# A minibinder against a bacterial response regulator

The target was a bacterial response regulator, a type of protein that relays signals in two-component systems.

Target sequence: MKPVILVIDDQKDERKLVRLLLRQYDCELVEASGAREGLEAARKRSPRLILIDHNMPGMSGYDAVFEMRQDALLRNTPVIMLTSRKFDPGFKEYMGMQGVSFLAKPVQAGTLVSTLTGLIGPLAKARPAGAPPAVPAAG

Starting minibinder, 70 residues: MAKAKKKYSKKERKAIAKEFKKKIKKIVKEVPKSKKKEARRAVYREIAKMGGVFPPSEVAEIVEDIFGDQ

This is the structural model for those sequences.
Amino acid sequence: MKPVILVIDDQKDERKLVRLLLRQYDCELVEASGAREGLEAARKRSPRLILIDHNMPGMSGYDAVFEMRQDALLRNTPVIMLTSRKFDPGFKEYMGMQGVSFLAKPVQAGTLVSTLTGLIGPLAKARPAGAPPAVPAAG
Amino acid sequence: MAKAKKKYSKKERKAIAKEFKKKIKKIVKEVPKSKKKEARRAVYREIAKMGGVFPPSEVAEIVEDIFGDQ
């Protein structure tokens, strides 16, 4: 099964950007428009990785990660925080101890994919529509 | 080391933070200026050892109170 990746961001244009950047890869993108919706989706879909915006109405991405780490189902799920904010190095280290990596906005395909690959392993390329399945590599 | 076992109320977190800040401010006063960056990182590590008592927004406030209060 292809990996499930969850993106949590209240701005649909930001979610659209992530969708476009990952379109070439064989993964299922699940979207949520806020922290509560995102937490519910994460529990339901068991994503391999979560992309989350830091600045959302109601609950910040930072505090949403705190809630995830209180949940046995999500405690070990890798998180990439998407942000334009400058970080205190100690705070970045602290969040890293909570399983959070940071990427600067605007998100670029190369850095997104390399960070994803480092956290969950390489992503297979998406197949063109209508193409037959590739011959299995295991011989 | 974070543990997802116990949740603390806001009232409980404030009490824990007050005691922690009081103790840590005494130690930080003894740290040379050339070592303040290392001390700041060490304080984050001490908070992490508490096992996820504070949401990150509160962690940031605690550290700023300790180092920005002088």

The site on the target was largely helical. Its aromatic residues Tyr62, Phe66, Phe91 and Tyr94 formed a hydrophobic surface with Met95 and Met97, bordered by the acidic Asp63, Glu67, Asp88 and Glu93 and the amides of Gln70 and Gln98.

Each trial mutated the current lead, the best design up to that point. All structures and binding effects were predictions, and experiments might show otherwise.

## Trial 1: Ala4Val/Arg45Glu/Pro55Lys

With Ala4Val/Arg45Glu/Pro55Lys, predicted binding moved sharply downward, and the starting design remained the lead. Binder Arg45, in helix 2, had formed a salt bridge with target Glu93. In the binder's loops, Pro55 had rested against target Phe66, while Ala4 had no regular partner. The variant could not be placed reliably. Repulsion between the new glutamate and Glu93 was a plausible contributor, but no mutation could be blamed individually.

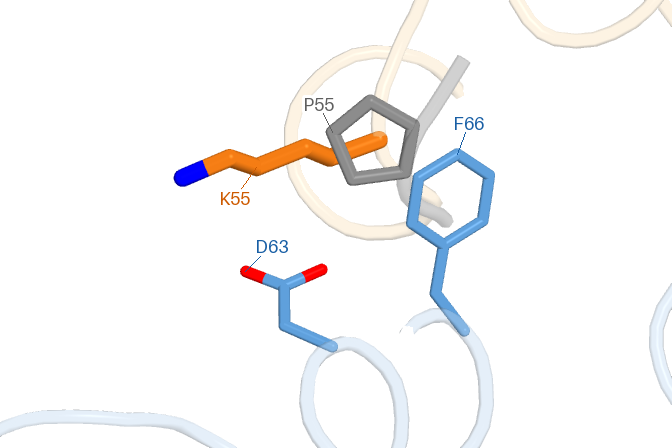
Pro55Lys beside target Asp63 and Phe66, with the old side chain in gray, the new one in orange and target residues in blue. The close-ups each come from a single predicted structure, whose polar contacts are dashed; the text goes by what most predictions agree on, which may be fewer bonds.

## Trial 2: Gly52Asp

Introduced into this binder, Gly52Asp was a neutral change for predicted binding and was not kept. The glycine, in the loop between helices 2 and 3, had grazed target Phe66 and Gln70. Aspartate also brushed target Arg69 and Gln98 but engaged nothing firmly, suggesting room for a side chain that this one did not exploit.

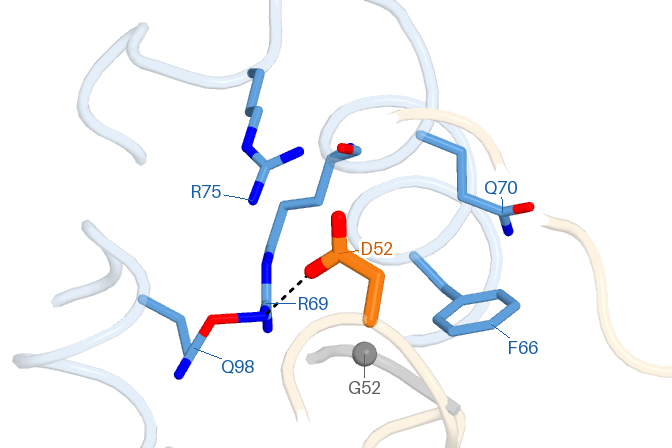
Gly52Asp with target Phe66, Arg69, Gln70 and Gln98.

## Trial 3: Val59Lys

Incorporating Val59Lys was predicted to reduce affinity greatly, and it was discarded. The valine, in helix 3, had lain against target Tyr94, whereas the lysine variant had no dependable binding geometry. A long, charged side chain was probably hard to accommodate where a compact hydrocarbon had met the ring.

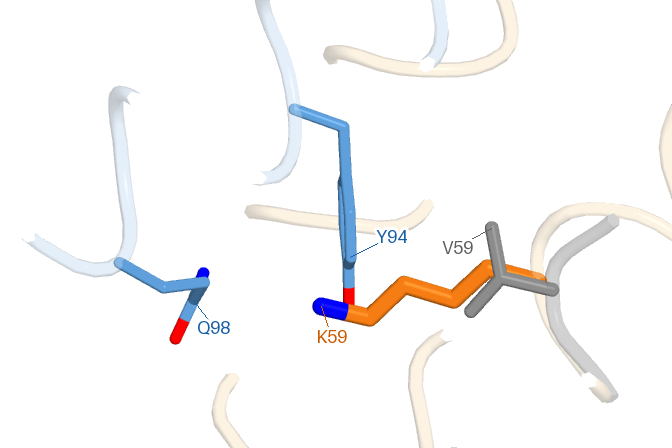
Val59Lys laid onto the earlier design's pose, with target Tyr94 and Gln98.

## Trial 4: Gly52Gln

The modelled interaction of the Gly52Gln variant gained strength over the current lead, and the mutation was carried forward. Where the loop glycine had only skimmed the surface, glutamine made a hydrogen bond to target Gln98. Compared with the aspartate tried earlier, it reaches farther and can donate as well as accept hydrogen bonds, which may explain the difference.

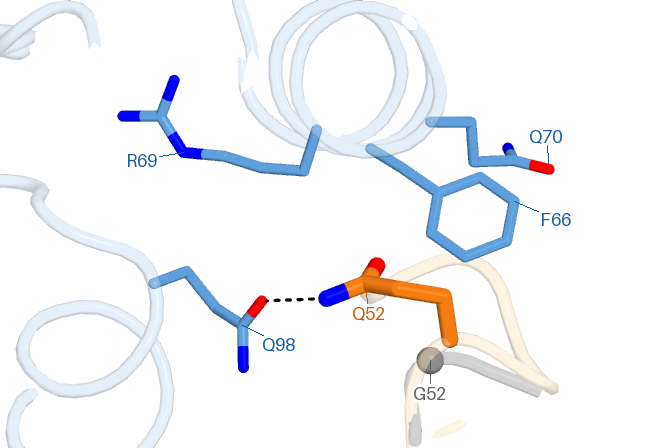
Gly52Gln with target Phe66, Arg69, Gln70 and Gln98.

## Trial 5: Tyr44Asn

Far weaker binding was computed for Tyr44Asn, so the tyrosine stayed. From helix 2, it had hydrogen-bonded to target Asp88 and nestled among Asp88, Gly90, Phe91 and Tyr94. No trustworthy complex emerged with asparagine. Although capable of hydrogen bonding, this small amide presumably lacked both the reach and the broad nonpolar face of the ring.

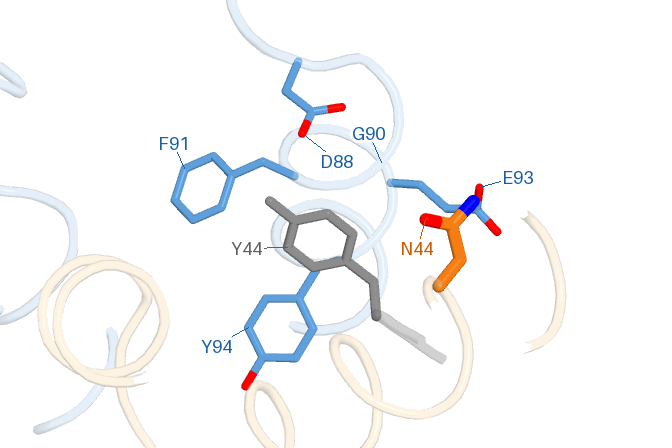
Tyr44Asn laid onto the earlier design's pose, with target Asp88, Gly90, Phe91 and Tyr94.

## Trial 6: Pro55Tyr

For Pro55Tyr, the direction of predicted binding was upward, and the variant became the current lead. The loop proline had leaned on target Phe66. Tyrosine kept that contact, extended across target Asp63 and Glu67, and hydrogen-bonded to Glu67. Nearby, binder Gln52 gained a hydrogen bond to target Gln70, and binder Pro56 settled against Asp63. A ring tipped with a hydroxyl seemed well suited to this boundary between aromatic and acidic surface.

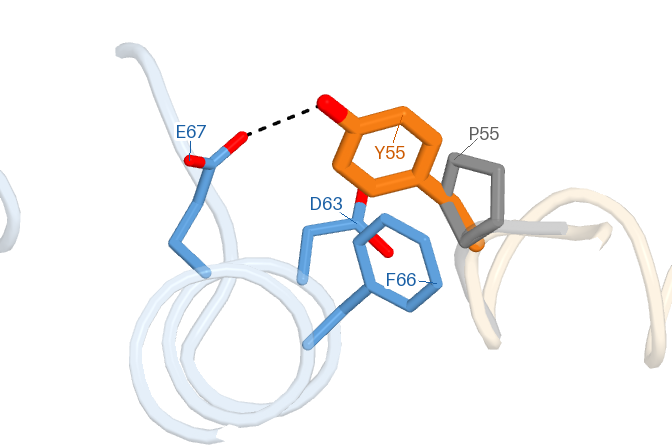
Pro55Tyr with target Asp63, Phe66 and Glu67.

## Trial 7: Lys5Gln

Placed in the current lead, Lys5Gln made little difference to predicted binding and was not retained. This loop residue near the binder's amino terminus traded a glancing contact with target Gln70 for one with target Arg75. Binder Gln52 also lost its hydrogen bond to Gln70, which suggested that this bond contributed little by itself.

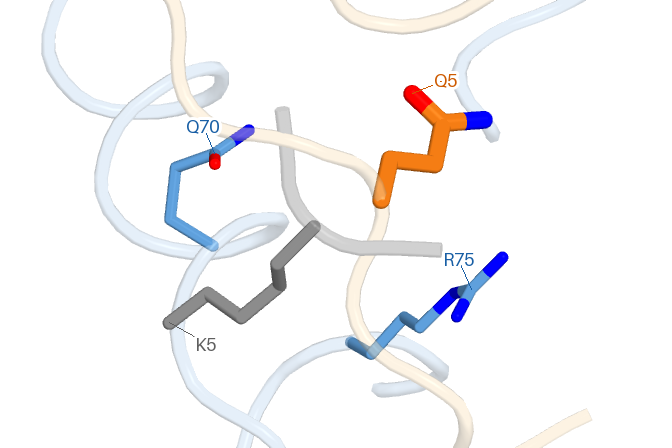
Lys5Gln with target Gln70 and Arg75.

## Trial 8: Tyr55Asn

Incorporating Tyr55Asn lowered the expected affinity, and the current lead stood. Asparagine still touched target Phe66 and made a hydrogen bond to target Asp63, but gave up the tyrosine's hold on Glu67. Binder Pro56 lost its packing against Asp63 and Phe66, and binder Gln52 its bond to target Gln70. The new hydrogen bond apparently could not compensate for a looser fit around the loop.

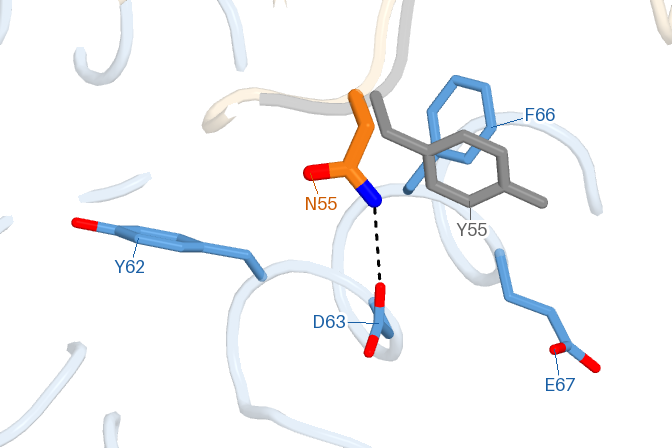
Tyr55Asn with target Tyr62, Asp63, Phe66 and Glu67.

## Trial 9: Arg40Lys

The predicted interaction of the Arg40Lys variant lost strength against the current lead, and arginine was kept. Both side chains formed a salt bridge from helix 2 to target Asp88, but only arginine also packed against it. Binder Pro56 lost contact with target Asp63, while binder Glu64 no longer sat near the like charge of Asp88. Charge alone seemed insufficient, perhaps because the flat guanidinium group offered a better fit.

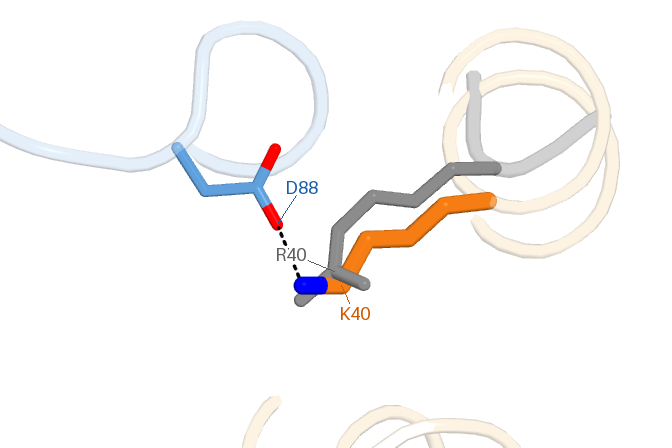
Arg40Lys with target Asp88.

## Trial 10: Tyr55Arg

The computation for Tyr55Arg gave much weaker binding, and the mutation was dropped. Arginine kept contact with target Phe66 and formed a salt bridge with target Glu67, but neither it nor binder Pro56 packed against target Asp63. As with asparagine, the loss of the ring's fit may have mattered, although the contacts did not explain so large a decline.

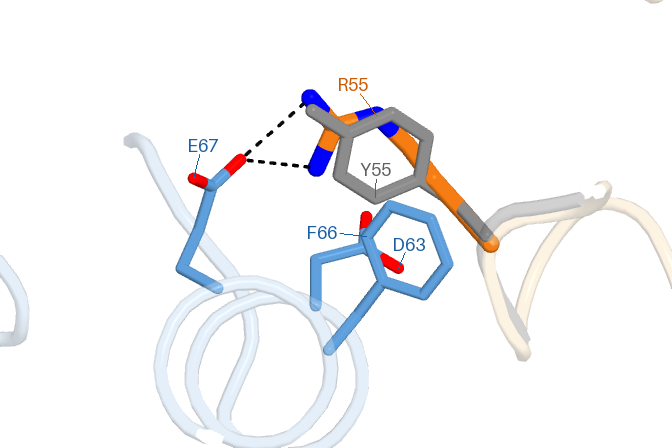
Tyr55Arg with target Asp63, Phe66 and Glu67.

## Trial 11: Val53Ser

Val53Ser sent predicted binding downward and was set aside. The loop valine had only a marginal contact with target Phe66, and serine had no persistent one. So small a change hardly accounted for the result. Valine may have helped to shape the loop carrying binder Gln52 and Tyr55.

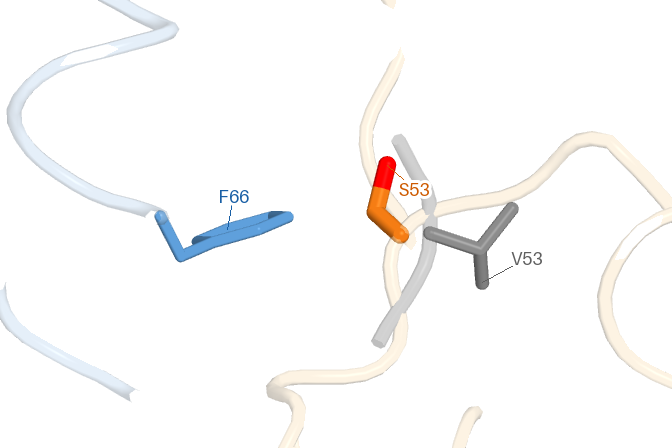
Val53Ser with target Phe66.

## Trial 12: Ile27Leu/Arg45Met/Ala60Leu

Introduced together, Ile27Leu/Arg45Met/Ala60Leu improved predicted binding, and all three entered the current lead. In binder helix 2, Met45 replaced the salt bridge to target Glu93 with packing against Glu93 and Met97. In helix 3, Leu60 kept the alanine's contact with target Phe91 and also reached Tyr62. Binder Ile47 newly met target Tyr94, while position 27, in helix 1, had no stable target contact before or after. Wider hydrophobic coverage was a likely cause, but the contributions could not be separated.

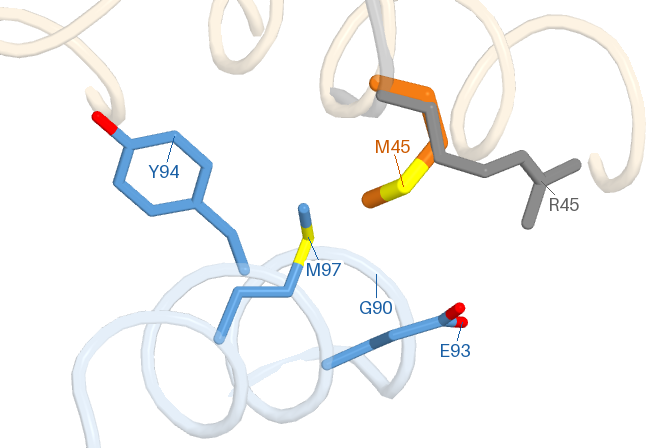
Arg45Met with target Gly90, Glu93, Tyr94 and Met97.

## Trial 13: Asp69Glu

Incorporating Asp69Glu left predicted affinity about the same, and the current lead was unchanged. Neither acid engaged the target from this loop near the binder's carboxyl terminus, so the added methylene presumably had nothing to act on.

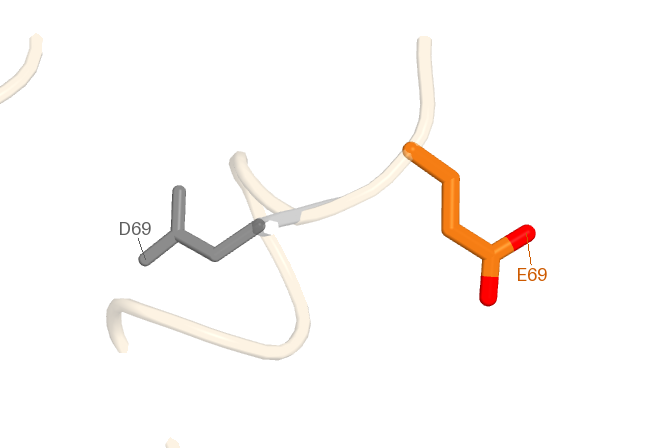
Asp69Glu with the old binder laid onto the new pose and no target residue close enough to draw.

## Trial 14: Tyr44Lys/Ile47Ala/Tyr55Lys

The modelled interaction of the Tyr44Lys/Ile47Ala/Tyr55Lys variant was far weaker than that of the current lead, and it was rejected. Binder Tyr44 and Ile47 had both met target Tyr94, and binder Tyr55 had spanned target Asp63, Phe66 and Glu67. The variant's position on the target was uncertain. The outcome agreed with earlier replacements of either tyrosine, but the effect of Ile47Ala alone remained unknown.

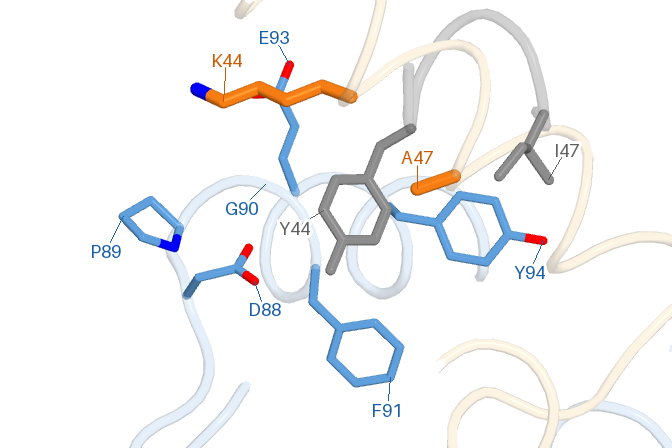
Tyr44Lys and Ile47Ala laid onto the earlier design's pose, with target Asp88, Gly90, Phe91 and Tyr94.

## Trial 15: Lys23Arg

Essentially unaltered binding was computed for Lys23Arg, which was not adopted. This helix 1 position made no lasting contact with the target as either residue, and the exchange preserved its charge.

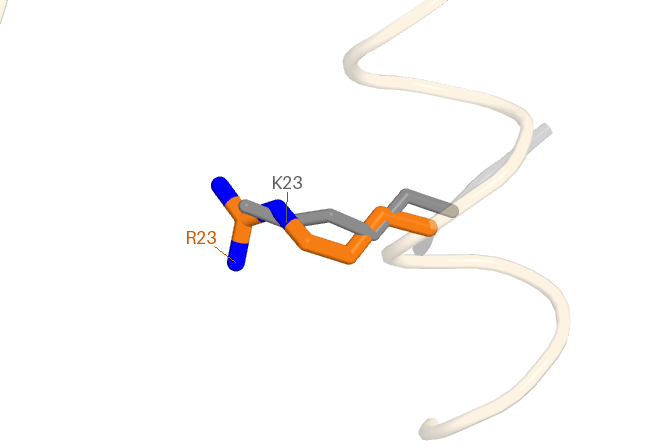
Lys23Arg, with no target residue close enough to draw.

## Trial 16: Ser57Pro

With Ser57Pro, predicted binding fell steeply, and serine was retained. Near the start of helix 3, it had hydrogen-bonded to target Asp63 through both backbone and side chain. Proline, which has neither an amide hydrogen nor a hydroxyl, lay against target Tyr62 instead. Binder Tyr55 also lost its packing and hydrogen bond with target Glu67, and binder Pro56 its contact with Asp63. The serine therefore appeared to anchor its neighbors as well.

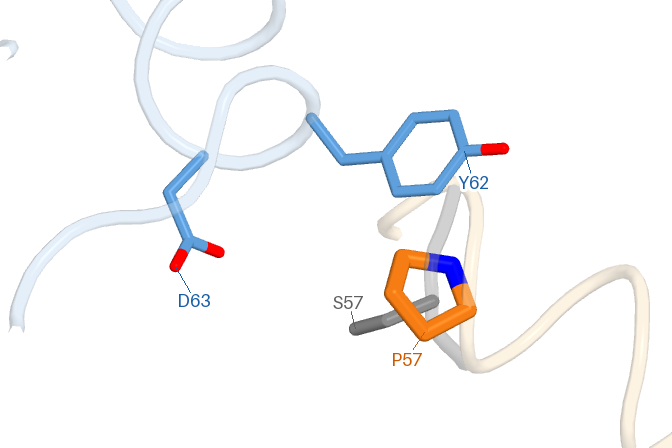
Ser57Pro with target Tyr62 and Asp63.

## The overall best design

The best design came from trial 12 and carried Ile27Leu/Arg45Met/Gly52Gln/Pro55Tyr/Ala60Leu. It was predicted to bind far better than the starting design, and its interface was modelled with confidence.

Final sequence: MAKAKKKYSKKERKAIAKEFKKKIKKLVKEVPKSKKKEARRAVYMEIAKMGQVFYPSEVLEIVEDIFGDQ

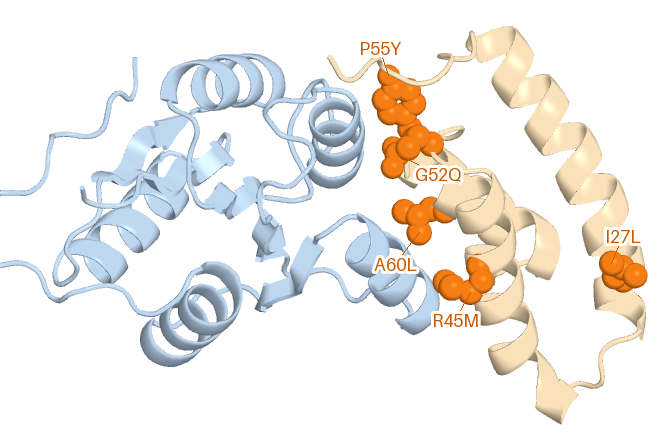
The whole final complex, with the target in pale blue, the binder in pale orange and side chains that differ from the start as orange spheres.

## What this target wants from a binder

The predictions favored nonpolar coverage of the target's aromatic surface, with tyrosines at binder positions 44 and 55 combining ring packing with hydrogen bonds to target Asp88 and Glu67, respectively. Binder Ile47, Ala48 and Val59 gathered around target Tyr94, and binder Pro56 sat among target Tyr62, Phe66, Phe91 and Met95. Binder Met45 and Leu60 extended this coverage, though they were favored only as part of a combined change.

At the polar border, the predictions favored serine at binder position 57 for target Asp63, glutamine at 52 for target Gln98, and arginine over lysine at 40 for target Asp88. Binder Arg41 paired with target Glu93 but was never varied.

The changes to avoid in the binder were replacing either tyrosine with a small polar or basic residue, and placing lysine at 59, proline at 57 or serine at 53. Mutations at the outlying positions 5, 23 and 69 offered no predicted gain. Despite the site's acidic border, added positive charge was no substitute for a close fit in these models.